# Fitting a minibinder to a GspE N-terminal domain

This site asks a binder to cover a patch of isoleucines, leucines and aromatic rings while accommodating the charged side chains and exposed loop backbone around it. Burying the patch is favorable, but polar groups stripped of water along the way need new partners. The target comes from a Spirochaetota protein containing a type II secretion system GspE N-terminal domain.

Target sequence: MEELESEERIGQFLVKIGAVTQAQVEEILRIQDSRSDALFGIIAIEKGYINDEALKRYLDAKSRRGGGSEP

Starting minibinder, 77 residues: SSDKKVTKEEKENLKEFFLSNDNDGKKKSKSGSSSVDPELVEALKKFIDNLVEKGASLKEIMRAVKSFYRAWRKKKS

Predicted starting complex, target first:
């Protein structure tokens, strides 16, 4: 993979790790487009699509990928 | 366990979660291409930094950020 895959959009990343569904991402994007200064993650929490367990899953997944150098 | 304090690495990823611009195909270090207010972005970063420094849990940060954002929007209107 020669593309910059590590810079995946937040919504698609959350779907990949099983934290939200594709339909939930699309709903958030609609709300985000209709609201000034709407942030994806905050909308997800406001709608109840992301709880603390899902957010922990996100952080754990990011830490694994972010620590990608091996000896 | 899941109740532990947010680490420095987790802090950065947490800020990315709250501030990520998901409608942007570009990965260069440009400011967001959506209509997100830079003042909100800066204020939220400082707010999250403060919460992590105080040892807030994920649950506490999520509640606080949600409340912060609601108050920010009311002030804006």
């Amino acid at each position: 993979m020669e593309e910059l895959e590590s810079e995946e959009r937040i919504g698609q990343f959350l779907v990949k790790i099983g934290a939200v569904t594709q339909a939930q991402v699309e709903e958030i994007l609609r709300i985000q487009d209709s609201r000034s200064d709407a942030l994806f993650g905050i909308i997800a929490i406001e709608k109840g699509y992301i709880n603390d367990e899902a957010l922990k899953r996100y952080l754990d997944a990011k830490s694994r990928r972010g620590g990608g150098s091996e000896p | 366990s899941s109740d532990k304090k947010v680490t420095k690495e987790e802090k950065e990823n947490l800020k990315e979660f709250f501030l990520s611009n998901d409608n942007d195909g570009k990965k260069k270090s440009k400011s967001g291409s959506s209509s997100v207010d830079p003042e909100l972005v800066e204020a939220l970063k400082k707010f999250i930094d403060n919460l992590v420094e105080k040892g807030a849990s994920l649950k506490e940060i999520m509640r606080a950020v949600k409340s912060f954002y609601r108050a920010w929007r009311k002030k804006k209107s």

The binder lays its first and third helices across the patch, and a long loop follows the edge. All structures and outcomes here come from computer prediction, with nothing measured at the bench. Each mutant is built on and compared with the baseline, the best design up to that point. Replacements are always in the binder, and target residues are identified as such.

## The helices and the charged rim

We begin with E16S+N21Y+Y69H. Binder Glu16 pairs with target Lys62, Asn21 has no steady partner, and Tyr69 hydrogen-bonds to the backbone of target Asp37 while leaning on target Ile42. The mutant is expected to bind about as well as the start. His69 keeps both interactions and Tyr21 reaches target Gln32. A new backbone bond from binder Ser20 to target Phe40 may help offset the salt bridges lost at binder positions 16 and 76.

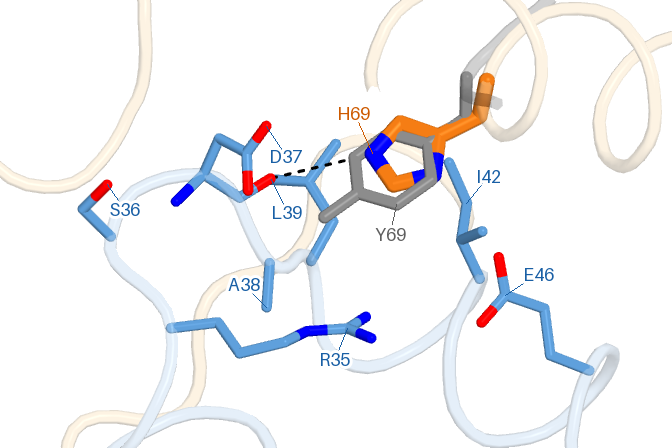
Y69H near target Asp37 and Ile42, with the old side chain gray, the new one orange and target residues blue. Here and below, any dashes link polar atoms that lie close in one sampled model; only those that persist from model to model count as bonds in the text.

In N13E+E16Y+L58W, the outgoing Asn13 touches target Tyr58 and Lys62, Glu16 pairs with that lysine, and Leu58 rests on target Leu55, Lys56 and Leu59. This is expected to be a weaker binder. Trp58 misses target Leu55, and the position 16 salt bridge disappears. Since the previous mutant tolerates losing that bridge, an ill-fitting indole is the likelier cause, though it is not isolated.

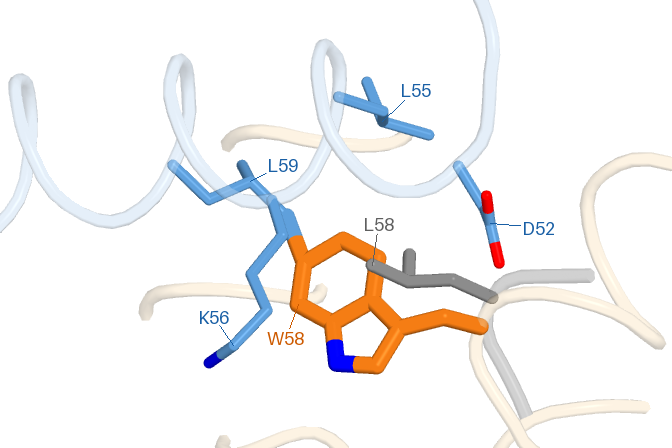
L58W beside target Asp52, Leu55, Lys56 and Leu59.

E10D+S57T+S67I changes two noncontacting serines and shortens Glu10, which bridges to target Lys56 and lies by target Leu59 and Asp60. Predicted binding stays level. Asp10 retains the leucine contact but leaves both charges behind, so lost attraction and relieved repulsion may cancel. Thr57 and Ile67 stay off the target.

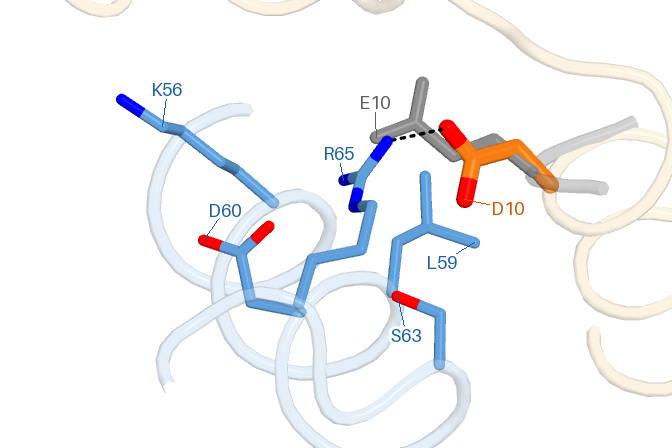
E10D with target Lys56, Leu59 and Asp60.

## The long loop and the helix flanks

N13D+D22P+D24K alters Asn13, beside target Tyr58 and Lys62, and two loop aspartates. Asp22 nestles among target Arg9, Ile10, Leu29 and Phe40, while Asp24 grazes the arginine. No real change in affinity is expected. Asp13 behaves like the asparagine, Lys24 finds no partner, and Pro22 keeps target Leu29 and Phe40, apparently enough in this setting.

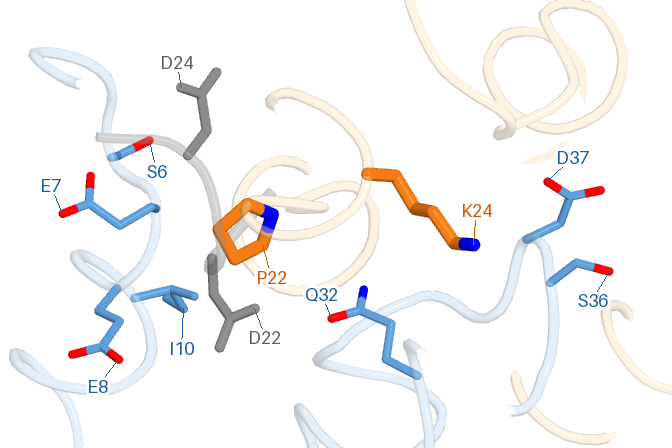
D22P+D24K with target Glu8, Ile10 and Gln32.

With L44I+K59L+K76A, the old Leu44 skims target Leu39 and Ile42, Lys59 lies against target Asp52, and Lys76 pairs with target Asp37. The result is predicted to be a comparable binder. Ile44 and Leu59 reproduce the old contacts, and Ala76 gives up the salt bridge, which may be worth little so near the chain's end.

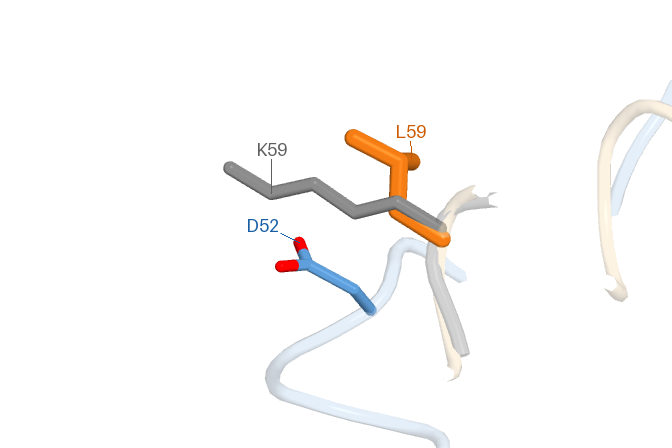
K59L next to target Asp52.

E16L+D22N+G25D revisits the Glu16 bridge to target Lys62 and the Asp22 niche, and replaces Gly25, which brushes target Arg9. Computed binding is essentially unchanged. Leu16 loses the bridge and Asp25 touches nothing steadily, but Asn22 fills the niche and bonds to the backbone of target Ile10. Shape and hydrogen bonding may matter more there than charge.

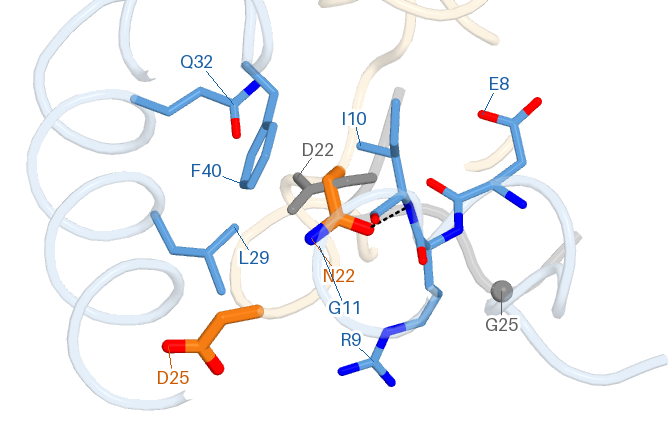
D22N+G25D among target Arg9, Ile10, Leu29 and Phe40.

L19V+K28Y+L40I involves marginal residues: both leucines lightly touch target Leu39, Leu40 also grazes target Asp37, and Lys28 is free. The mutant is expected to match the baseline. Val19 remains peripheral and the other two make no lasting contact, so probably little is at stake.

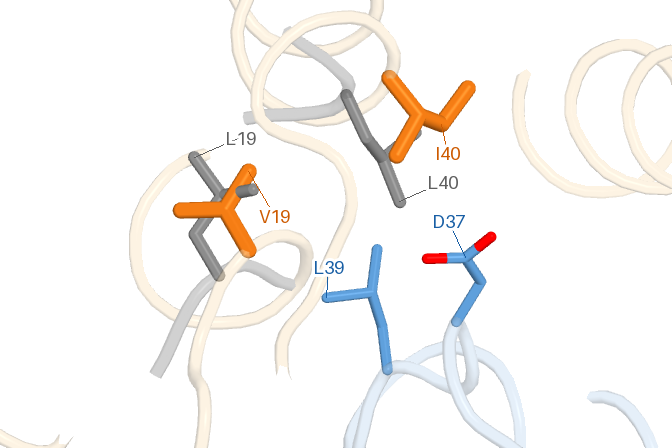
L19V+L40I near target Asp37 and Leu39.

E9A+E16D+Y69T trims Glu9, just within reach of target Ser63; Glu16, the partner of target Lys62; and Tyr69, which spans target Asp37 and Ile42. Predicted affinity holds steady. Asp16 drops its bridge, and Thr69 keeps the isoleucine contact but loses the backbone bond. Binder Arg73 now pairs with target Asp37, perhaps compensating.

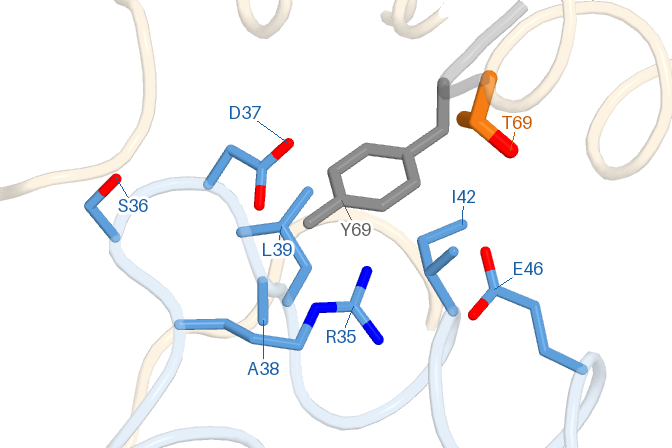
Y69T facing target Asp37, Leu39 and Ile42.

In N13D+N21Y+D37N, Asn13 starts against target Tyr58 and Lys62, and Asn21 is unengaged. The binder's Asp37 makes a backbone hydrogen bond with the target's own Asp37, bringing like charges close. This mutant is expected to be a stronger binder, and it becomes the baseline.

Asn37 keeps the bond without the repulsion, Tyr21 lies on target Gln32, and Asp13 retains target Lys62. Nearby, binder Ser20 bonds to the backbone of target Phe40 and Gly41, and binder Asp22 to target Gln32. A better-seated loop is a plausible explanation, but no single replacement can take the credit. N13D and N21Y have each appeared in a neutral mutant.

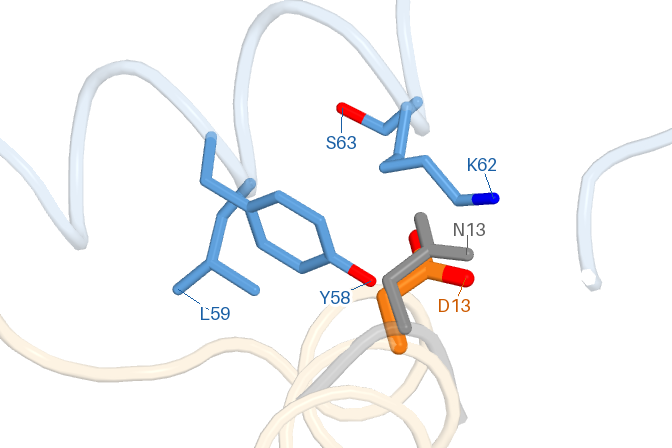
N13D beside target Tyr58, Leu59, Lys62 and Ser63.

L14M+S20N+N37E replaces Leu14, seated on target Leu55 and Leu59, along with the hydrogen-bonded Ser20 and Asn37 just described. A weaker binder is expected. Met14 holds only target Leu55, Asn20 touches target Ile10 without the backbone bonds, and Glu37 disengages. Larger side chains may keep the loop from approaching closely, although the lost leucine contact could also contribute.

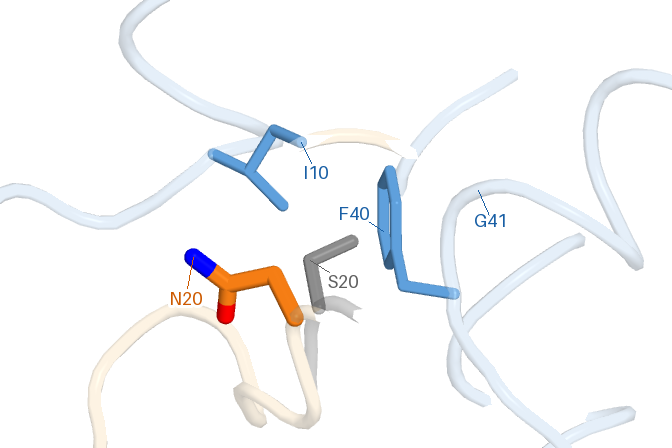
S20N against target Ile10, Phe40 and Gly41.

## The hydrophobic center and its neighbors

E16S+M62R+R63I changes Glu16, now only loosely engaged, the free Arg63, and Met62, which covers target Ile45, Ile50, Asn51, Asp52 and Leu55. The prediction is for an equivalent binder. Ser16 and Ile63 contact little or nothing, while Arg62 keeps most of the methionine's footprint and pairs with target Asp52. Its aliphatic stem presumably stands in for methionine.

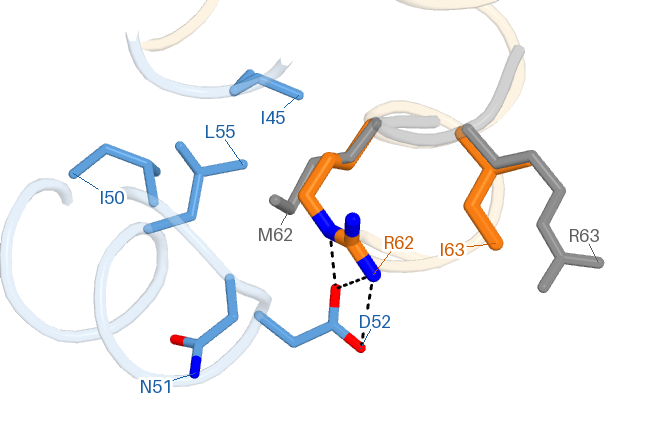
M62R+R63I with target Ile45, Ile50, Asp52 and Leu55.

For F18L+V65L+K66P, the original contacts are Phe18 with target Ile42 and Ile45, Val65 with target Ile42, and Lys66 with target Glu46. The mutant is expected to bind more weakly. Pro66 touches target Ile45 and Glu46, but both new leucines make only glancing contact, and binder Phe17 loses target Ile45. Poorer nonpolar fit could be responsible, as could a proline straining the third helix.

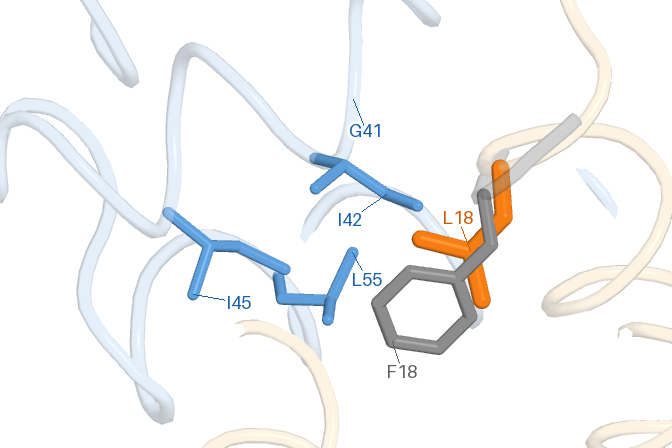
F18L over target Gly41, Ile42, Ile45 and Leu55.

D22Y+M62W+W72N replaces Asp22, which in this baseline bonds to the backbone of target Ile10 and Gly11, together with Met62 on the patch and Trp72 on target Asp37. It is expected to be a weaker binder. Tyr22 merely skirts the niche, without those bonds, Trp62 misses target Ile50, and Asn72 loses contact. Several neutral mutants also lose the Trp72 contact, so bulk at 22 or 62 is more suspect.

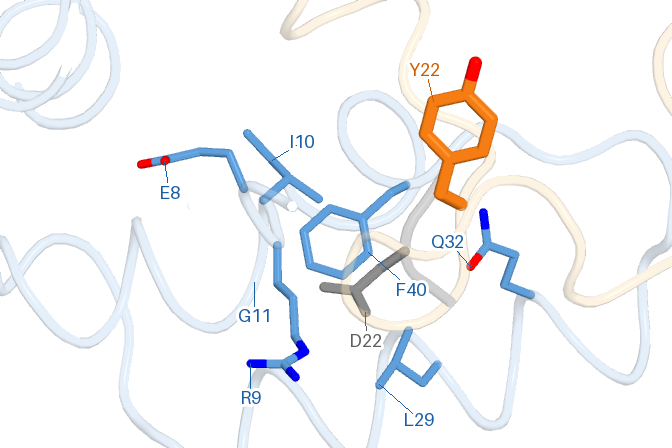
D22Y near target Ile10, Gly11, Leu29, Gln32 and Phe40.

F17N+D22L+Y69R changes Phe17, which sits among target Ile10, Leu14, Gly41, Ile45, Ile50, Leu55 and Tyr58, plus Asp22 and Tyr69, both bonded to target backbone. This is expected to be a far weaker binder. The mutant cannot be placed reliably on the target, so its contacts are unknown. Exchanging an enclosed phenyl ring for a small polar amide is the likeliest cause, though the other replacements may add to it.

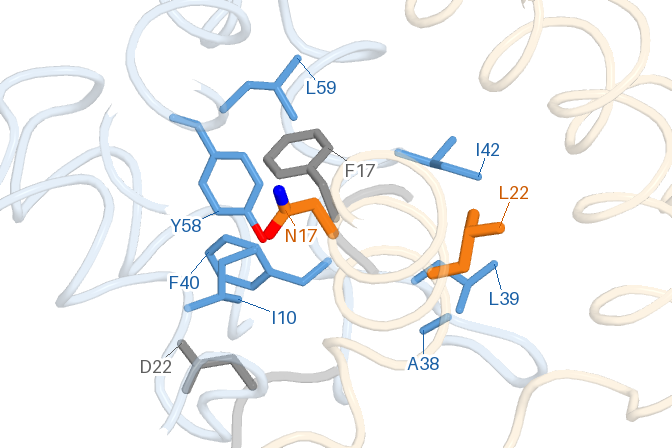
F17N+D22L overlaid on the baseline's pose, with target Ile10, Phe40, Ile42 and Tyr58.

## The polar edges of the patch

In L19F+D24Q+N37R, the old Leu19 grazes target Leu39, Asp24 pairs with target Arg9 and touches target Leu29, and Asn37 bonds to target Asp37. The expectation is a weaker binder. Phe19 stays marginal, Gln24 lets go, and Arg37 bonds instead to the backbone of target Ser36. Binder Ser20 loses its bond to target Phe40, suggesting that the loop settles less favorably.

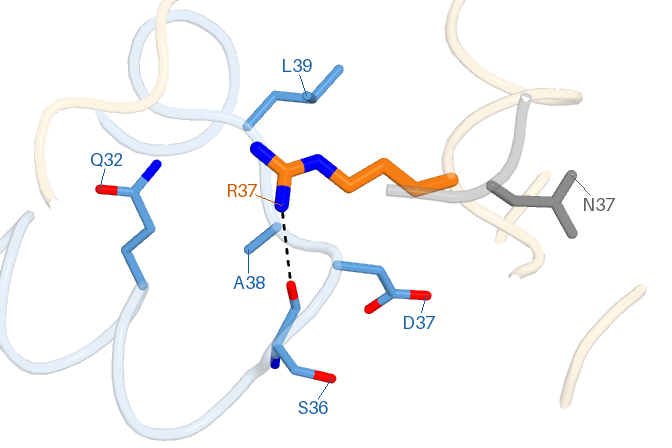
N37R alongside target Ser36, Asp37 and Leu39.

L14Q+Y21E+V36Y takes Leu14 from target Leu55 and Leu59, Tyr21 from target Gln32, and Val36 from target Asp37 and Leu39. Predicted binding falls sharply. Glu21 makes a backbone hydrogen bond with the glutamine, but Gln14 loses target Leu55 and Tyr36 only brushes the target's loop. Binder Phe17 also loses target Leu14. A polar group in the core and a bulky one at the edge may together disturb the fit.

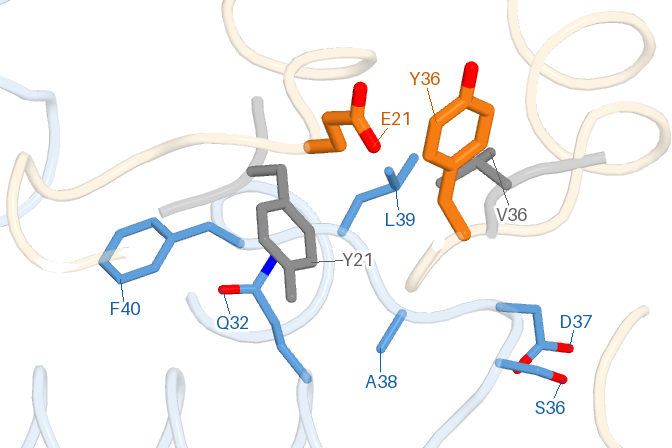
Y21E+V36Y with target Gln32, Asp37 and Leu39.

K4R+D13I+E16R starts from Lys4 paired with target Asp52, Asp13 against target Lys62, and Glu16 at the fringe. It is expected to be neither stronger nor weaker. Arg4 pairs with target Asp60 but approaches target Lys56, Ile13 spreads over target Tyr58, Leu59, Lys62 and Ser63, and Arg16 is unengaged. The extra packing may be offset by less favorable charges, including loss of the binder's Glu10 bridge.

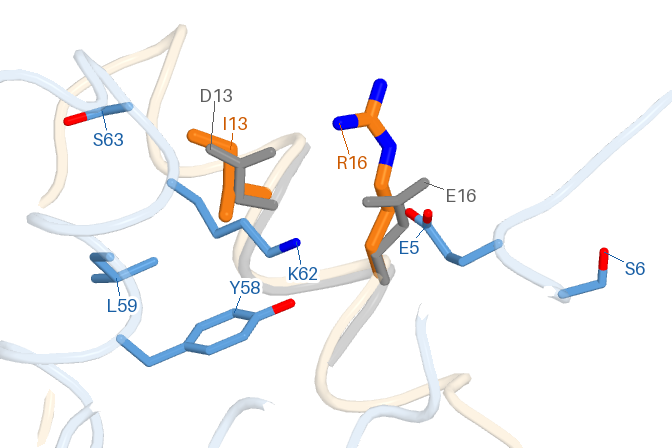
D13I+E16R near target Tyr58, Leu59, Lys62 and Ser63.

S2P+N37D+K66V changes the noncontacting Ser2, restores aspartate where Asn37 bonds to target Asp37, and replaces Lys66, which lies against target Glu46. The mutant is expected to be a stronger binder and is carried forward as the baseline. Pro2 remains free, binder Asp37 keeps the bond, and Val66 covers target Ile45 as well as Glu46, which now pairs with binder Arg70. Wider nonpolar coverage and that salt bridge are plausible reasons, though neither is isolated. The reversion also cautions against attributing the earlier gain to charge removal at 37.

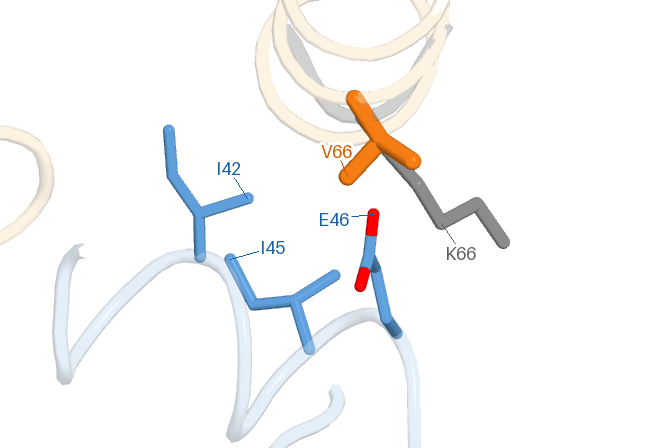
K66V beside target Ile42, Ile45 and Glu46.

D22P+L58I+Y69H alters Asp22 in its hydrogen-bonded niche, Leu58 on target Asp52, Leu55, Lys56 and Leu59, and Tyr69 on target Asp37 and Ile42. A weaker binder is predicted. His69 preserves the tyrosine's contacts, Ile58 keeps only the leucines, and Pro22 touches target Leu29 and Gln32 without hydrogen bonds. Binder Ser20 and Asn23 lose bonds too. Proline is tolerated in the starting loop, so it may cost more once this network has formed, or Ile58 may share the blame.

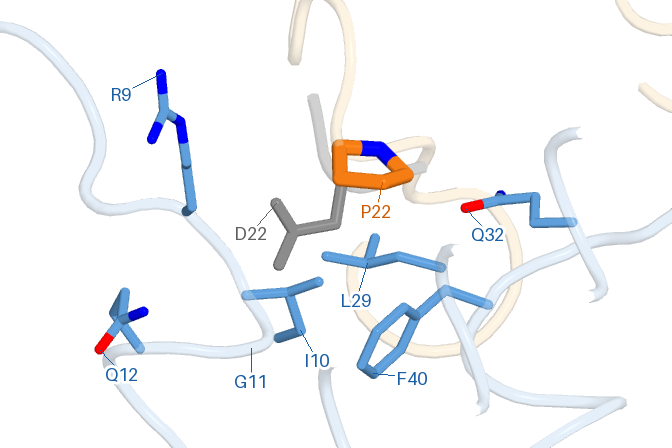
D22P among target Ile10, Gly11, Leu29, Gln32 and Phe40.

## The interface as a whole

The best design is the start plus S2P+N13D+N21Y+K66V, with position 37 back at aspartate. Its interface is confidently predicted, and it is expected to be a stronger binder than the start.

Final sequence: SPDKKVTKEEKEDLKEFFLSYDNDGKKKSKSGSSSVDPELVEALKKFIDNLVEKGASLKEIMRAVVSFYRAWRKKKS

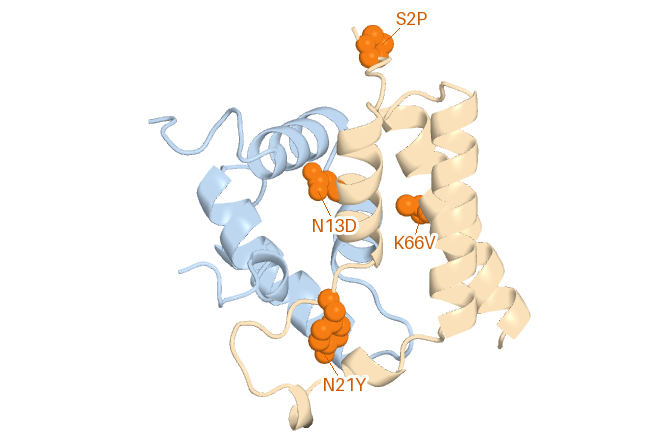
The final complex, with the target pale blue, the binder pale orange and side chains that differ from the start as orange spheres.

Because replacements come in groups, preferences at single positions remain inferences. The predictions favor a nonpolar binder core: aromatic Phe17 in the central pocket, Phe18, Val65 and Val66 over the target's Ile42 and Ile45, and Leu14, Leu58 and Met62 around target Leu55. Position 62 also accepts arginine's long, flexible chain.

At the edge, they favor a binder loop that hydrogen-bonds to target backbone, with a small serine at 20, a compact polar residue such as aspartate at 22, and Tyr21 against target Gln32. Binder position 37 suits aspartate or asparagine, whereas 13, 16 and 69 accept varied side chains, and several rim salt bridges appear dispensable. The predictions argue against polar residues at binder positions 14 and 17, bulky rings at 22, 36, 58 and 62, long charged side chains at 37, and proline within the third helix or the fully bonded loop.